# Substitutions in a nanobody against a Bacillaceae polyketide cyclase / dehydrase and lipid transport protein

Target sequence: MANLVEEINVSQPVDKVFAFLANPENRVVMYVNVVEVVKLTAGDTTVGSKFREIRQLTNRKVGSVLEITELEQEKRVGMLSDSNGIKVLYRYFCKETAQGTNIRFEGTVITDSLRTKLMRPVLVKMLKNEDADHLLNVKKELEK

Starting nanobody, numbered sequentially along the chain: EVQLVESGGGLVQAGGSLRLSCVASGIDFDNYFIAWYRQPPGNERDWVATILYEQKFVADSVKGRFTVSRDNAKNTLYLQMNSLEPEDTATYYCWDFWKDIWGQGTLVTVSS

Modelled complex:
């Protein structure tokens, strides 16, 4: 079960909305603290493609690796973020509507060790703090 | 060799305040994930508060009463506990996520 679920409607066609979400390089405009996303794997994006994401903190940068875990064109894309063993699964679902596209986001903290199980409440709160408003940024960018 | 030492516990009347300290050694304080837990008598350890990188988190049960902070120059994590209640009575521990190391704990007793 997802720890964070958000939905938003965007007045843009599903192919445009999905292409935006399925390109992790666009995370620099989705999150205020993401300053760089660089593709690590060659070729077109597919399941297994990896990206390095850099976040700016007050006095340092922190990196994570994103791996595409599912990709169904114009319907869904999933990616697993791994930041030194702190893992979050991001899933986006697109559905065409009369006025554009509905986006459903599911964020899930992966607790695959005793340490992460112990800190699950903190990791869930971190997910909610960092990701609760990112769909508003997506909408704003796509509806310019 | 990572070591965590808690201090600042004691007996306090309900409504009072205490500040707990967790002094860390053998850790790069800027890179680590340290949390406060507490264990009430006869109960399991419960999460209280944490700093993860630059974000501060507190448990819902103590929100608005407890705050967490750190002093990197002193390698010290603090827990400021205000408006204490008898149910806050517990042994308070700090825990380093990256090394999975606990301190020895400091007892807080809140009398009615």
């Amino acid at each position: 079960m997802a720890n964070l679920v958000e939905e938003i409607n965007v007045s843009q066609p599903v192919d445009k909305v999905f292409a935006f979400l399925a390109n992790p390089e666009n995370r620099v405009v989705m999150y205020v603290n993401v300053v760089e996303v660089v593709k690590l794997t060659a070729g077109d994006t597919t399941v297994g493609s990896k990206f390095r994401e850099i976040r700016q903190l007050t006095n340092r940068k922190v990196g994570s690796v994103l791996e595409i875990t599912e990709l169904e064109q114009e319907k869904r894309v999933g990616m697993l973020s791994d930041s030194n063993g702190i893992k979050v699964l991001y899933r986006y679902f697109c559905k065409e509507t009369a006025q554009g596209t509905n986006i459903r986001f599911e964020g899930t903290v992966i607790t695959d060790s005793l340490r992460t199980k112990l800190m699950r409440p903190v990791l869930v709160k971190m997910l909610k703090n960092e990701d609760a408003d990112h769909l508003l940024n997506v909408k704003k960018e796509l509806e310019k | 060799e990572v070591q965590l030492v808690e201090s600042g516990g004691g007996l306090v009347q309900a409504g009072g305040s205490l500040r707990l300290s967790c002094v860390a050694s053998g850790i790069d304080f800027d890179n680590y994930f340290i949390a406060w837990y507490r264990q009430p008598p006869g109960n399991e350890r419960d999460w209280v508060a944490t700093i993860l990188y630059e974000q501060k988190f507190v448990a819902d049960s103590v929100k608005g009463r407890f705050t967490v902070s750190r002093d990197n120059a002193k390698n010290t994590l603090y827990l400021q506990m205000n408006s204490l209640e008898p149910e806050d009575t517990a042994t308070y521990y700090c825990w380093d996520f990256w090394k999975d190391i606990w301190g020895q704990g400091t007892l807080v007793t809140v009398s009615s």

All structures and outcomes here are computed predictions, and none has been measured experimentally.

## Glu54Gly and Phe57Tyr

If the binder is given Glu54Gly and Phe57Tyr, it will likely bind about as well as the starting design, our first template. In CDR2, Glu54 lies against the target's Leu57 and hydrogen-bonds to Thr58, whereas glycine only grazes Thr58. Tyr57 keeps phenylalanine's contacts with the target's Lys125 and Met126 but loses Val122. Either both substitutions are tolerated or their effects cancel. The template stays.

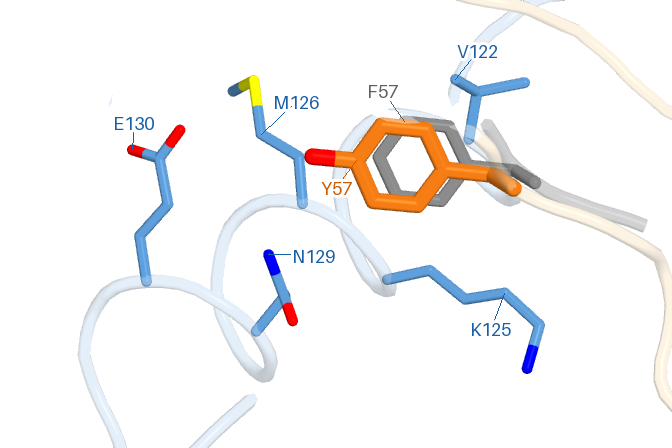
Phe57Tyr beside target Val122, Lys125 and Met126, with the old side chain gray, the new one orange and target residues blue. Only one of the repeated predictions is pictured each time, with dashes for its possible hydrogen bonds; a bond that most other predictions lack is treated as absent in the text.

## Phe97Arg

Per the model, Phe97Arg probably impairs recognition severely. In CDR3, Phe97 rests against the target's Arg115, Thr116 and Met119, and its backbone hydrogen-bonds to Arg115. The candidate cannot be placed reliably, so its contacts are unknown. A positive charge plausibly suits neither the nonpolar methionine nor the neighboring arginine. Phe97 is kept.

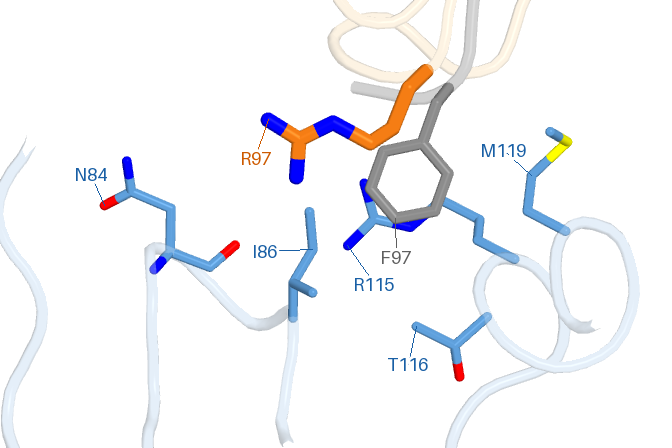
Phe97Arg laid onto the template's pose, near target Arg115, Thr116 and Met119.

## Tyr53Ser and Phe57Val

For binding, Tyr53Ser with Phe57Val is predicted to be very harmful. In the template, these CDR2 rings cover separate target patches: Tyr53 meets Leu57 and Val62, while Phe57 meets Val122, Lys125 and Met126. The candidate has no dependable binding pose. Shrinking both side chains probably sacrifices too much nonpolar contact, and the pair is dropped.

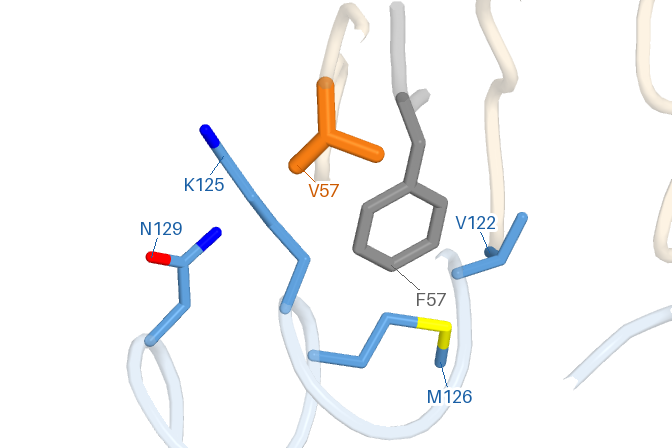
Phe57Val with target Val122, Lys125, Met126 and Asn129.

## Phe33Asp and Tyr53Phe

By the model's reckoning, the Phe33Asp and Tyr53Phe candidate is a stronger binder than the template. In CDR1, position 33 gives up hydrophobic contacts with the target's Ile86, Met119, Val122 and Leu123 and forms a salt bridge with its Arg60. Phe53, lacking tyrosine's hydroxyl, keeps the target's Leu57 and Val62 and adds Ile86 and Met126.

The pair seems to gain a charge interaction while still covering part of the hydrophobic surface, though this comparison cannot divide the credit. It becomes the template.

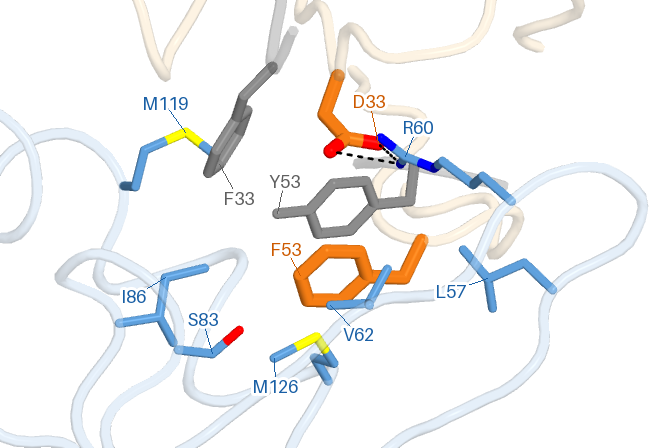
Tyr53Phe and Phe33Asp among target Leu57, Arg60, Val62, Ile86, Met119 and Met126.

## Asn31Gln

Owing to Asn31Gln, the modelled complex strengthens. The template's Asn31, in CDR1, only brushes the target's Arg60. Glutamine lies along Arg60 and hydrogen-bonds to the backbone of target Asn59, while its own backbone bonds to Arg60. The binder's Phe53 now reaches Arg60 too. The extra methylene probably brings the amide within range of this target loop. Gln31 joins the template.

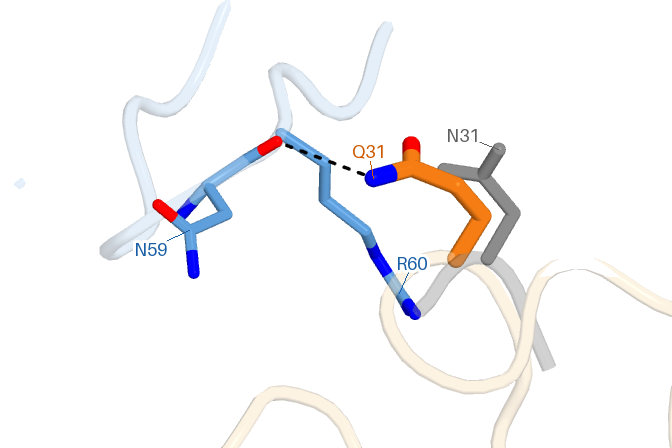
Asn31Gln beside target Asn59 and Arg60.

## Phe57Val and Phe97Gln

If the binder is given Phe57Val and Phe97Gln, it will likely bind much worse. Val57 retains the target's Lys125 but loses Val122 and Met126. Gln97 preserves both the backbone hydrogen bond to target Arg115 and the contact with Met119. The visible loss is at position 57, echoing the earlier valine candidate, but the ring at 97 may matter too. Neither substitution is kept.

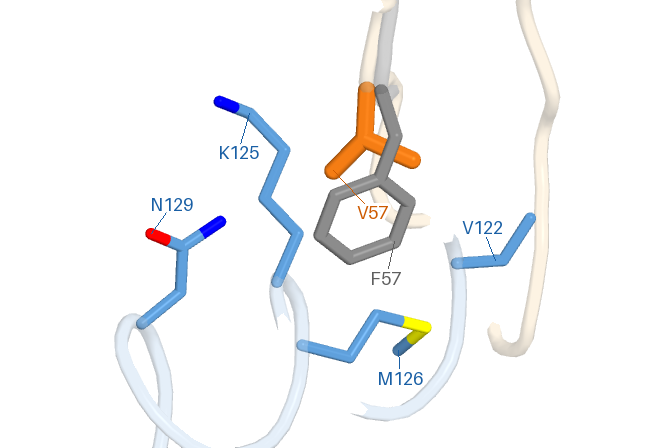
Phe57Val facing target Val122, Lys125 and Met126.

## Gln55Arg

Per the model, Gln55Arg probably impairs recognition. This CDR2 position trades a hydrogen bond with the target's Glu130 for a salt bridge. Elsewhere, the binder's Glu54 gains a hydrogen bond to the target backbone at Asn59, and Phe53 loses target Arg60. The contacts do not clearly explain the decline, but they show that a new salt bridge need not help. Gln55 stays.

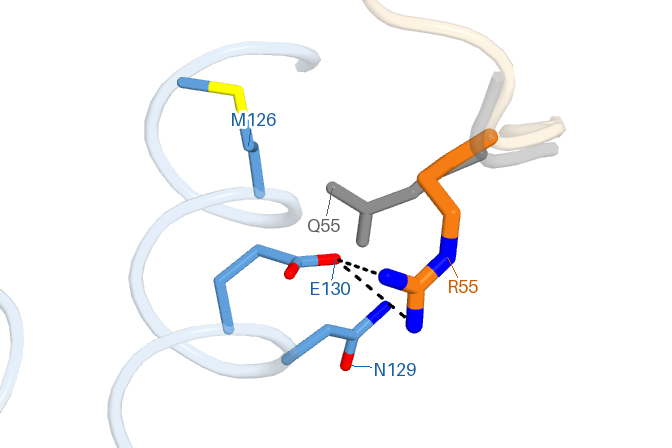
Gln55Arg near target Met126, Asn129 and Glu130.

## Gln31Arg and Glu54Asp

For binding, Gln31Arg with Glu54Asp is expected to be harmful. Arg31 loses glutamine's hydrogen bonds and puts a positive charge near the target's Arg60. The shorter Asp54 still bonds to the backbone of target Thr58, but loses the bond to its side chain and the contact with Leu57. Repulsion and reduced reach could both contribute. The template is unchanged.

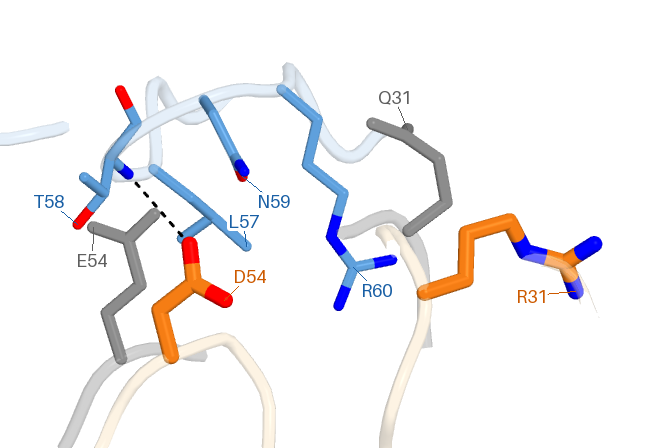
Glu54Asp and Gln31Arg along target Leu57, Thr58, Asn59 and Arg60.

## Gln55Gly and Val58Ala

By the model's reckoning, the Gln55Gly and Val58Ala candidate is a far weaker binder than the template. Gly55 gives up the hydrogen bond to the target's Glu130, while Ala58, like valine, only skims target Lys125. The binder's Gln31 also loses its bond to target Asn59. Trimming both side chains may loosen CDR2 and shift the wider interface. Both are discarded.

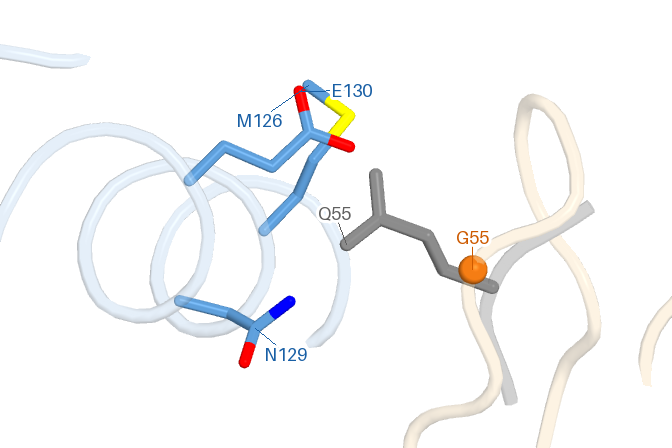
Gln55Gly near target Met126, Asn129 and Glu130.

## Phe53Tyr and Lys99Asn

With Phe53Tyr and Lys99Asn, the predicted complex stays about as stable as before. Tyr53 gains a hydrogen bond to the target's Ser83 and loses contact with its Arg55 and Ile86, perhaps an even exchange. Position 99, in CDR3, makes no lasting target contact as either residue. Position 53 appears to accept both rings, and the template stands.

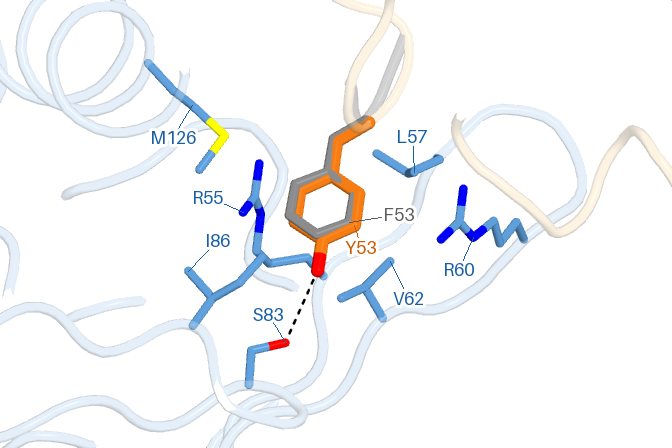
Phe53Tyr among target Arg55, Leu57, Arg60, Val62, Ser83, Ile86 and Met126.

## Asp33Gln

If the binder is given Asp33Gln, it will likely bind far worse. The salt bridge with the target's Arg60 dwindles to a glancing contact. The binder's Gln31 also loses its hydrogen bonds to target Asn59 and Arg60, and Phe53 loses Arg60. This single substitution suggests that, in this template, the aspartate holds Arg60 where neighboring binder residues can use it. Asp33 is retained.

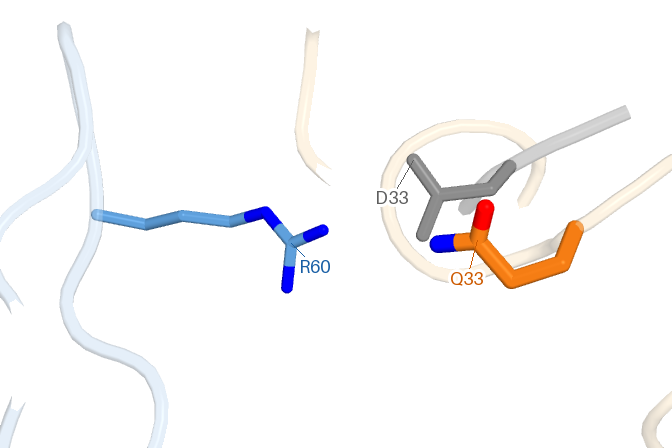
Asp33Gln opposite target Arg60.

## Tyr32Gly and Leu52Val

Per the model, Tyr32Gly with Leu52Val probably impairs recognition greatly. Position 32, in CDR1, has only marginal contact with the target's Arg60 before and after. In CDR2, Leu52 touches the target's Val122 and Met126, while the shorter valine reaches only Met126. Lost hydrophobic contact, a more flexible CDR1, or both could be responsible. The pair is set aside.

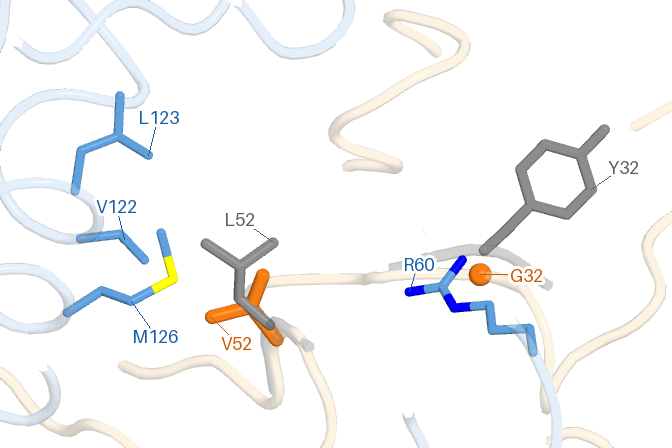
Leu52Val and Tyr32Gly with target Arg60, Val122, Leu123 and Met126.

## Thr50Ile

For binding, Thr50Ile is predicted to be very harmful. Thr50, in CDR2, sits against the target's Val122, and isoleucine adds Met119. However, the binder's framework Tyr37 loses its hydrogen bond and nonpolar contact with target Leu118, and Gln31 loses its bond to target Asn59. The extra bulk may push the partners out of alignment. The template keeps threonine.

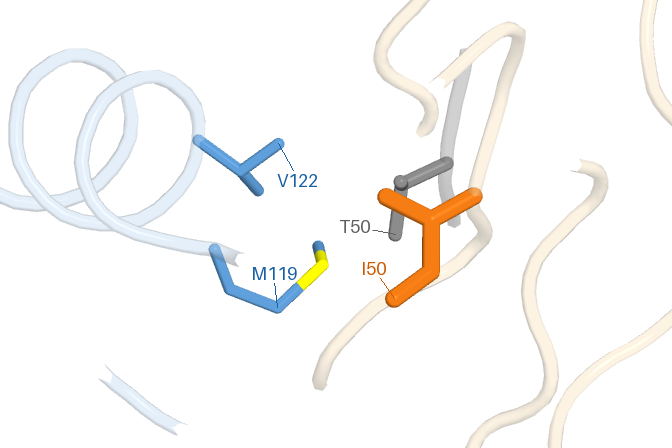
Thr50Ile beside target Met119 and Val122.

## Thr50Arg

By the model's reckoning, the Thr50Arg candidate is a much weaker binder than the template. Where threonine meets the target's Val122, arginine yields no trustworthy arrangement of the complex. Together with the isoleucine result, this suggests little spare room, and a charge would be an added burden beside a nonpolar surface. Thr50 remains.

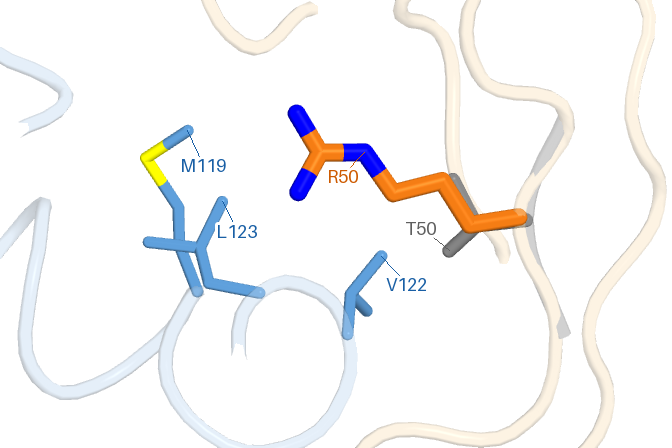
Thr50Arg laid onto the template's pose, near target Met119, Val122 and Leu123.

## Leu52Phe and Phe57Tyr

Owing to Leu52Phe and Phe57Tyr, the modelled complex strengthens. Phe52 keeps leucine's contacts with the target's Val122 and Met126 and adds Ile86, Met119 and Leu123, all once touched by the binder's Phe33. Tyr57 preserves the contacts with target Val122, Lys125 and Met126. The binder's Glu54 gains a hydrogen bond to the backbone of target Asn59 but loses one to the Thr58 side chain, and Gln55 loses its bond to target Glu130.

Fuller hydrophobic coverage from position 52 is a plausible explanation, although neither substitution is tested alone. Both are carried forward.

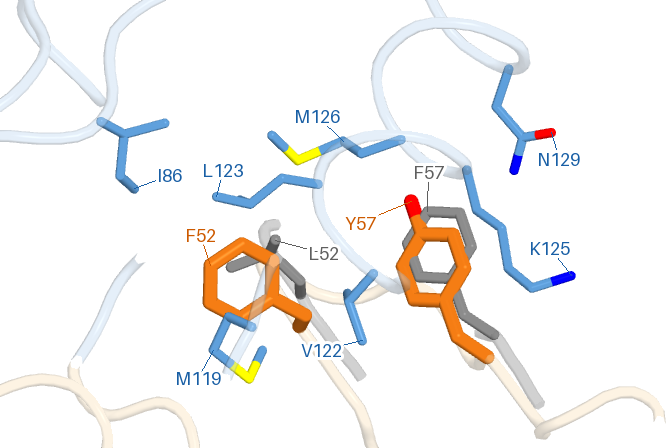
Leu52Phe and Phe57Tyr against target Ile86, Met119, Val122, Leu123, Lys125 and Met126.

## The resulting design

This last template is the best overall and is predicted to bind far better than the start, with a confidently modelled interface. It carries Asn31Gln, Phe33Asp, Leu52Phe, Tyr53Phe and Phe57Tyr.

Final sequence: EVQLVESGGGLVQAGGSLRLSCVASGIDFDQYDIAWYRQPPGNERDWVATIFFEQKYVADSVKGRFTVSRDNAKNTLYLQMNSLEPEDTATYYCWDFWKDIWGQGTLVTVSS

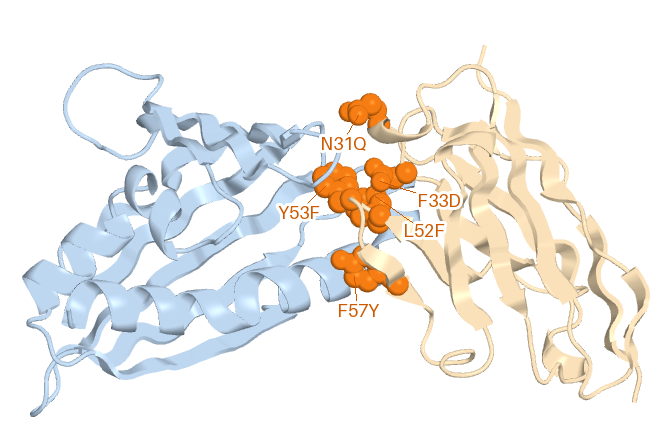
The whole final complex, with the target pale blue, the binder pale orange and the side chains that differ from the start as orange spheres.

## What this target wants

The predictions favor aromatic coverage of the target's hydrophobic surface. Binder Phe52 spans Ile86 and the helical residues Met119, Val122, Leu123 and Met126, flanked by phenylalanine or tyrosine at binder positions 53 and 57. Binder Trp95 and Phe97 cover the target's Arg115 and Met119. From the framework, Tyr37 meets target Leu118, Trp47 meets target Val122, and Asp60 pairs with target Lys125.

At the target loop from Leu57 to Arg60, they favor polar partners: an aspartate at binder position 33 to pair with Arg60, and a glutamine at 31 to reach the backbone of Asn59. Binder Glu54 also bonds to this loop, though it appears less essential.

They favor keeping the small threonine at binder position 50, and disfavor a neutral glutamine at 33 and arginine at 50, 55 or 97. Arginine at 31 and smaller side chains at 52, 53 or 57 also look best avoided, although that evidence comes only from paired substitutions.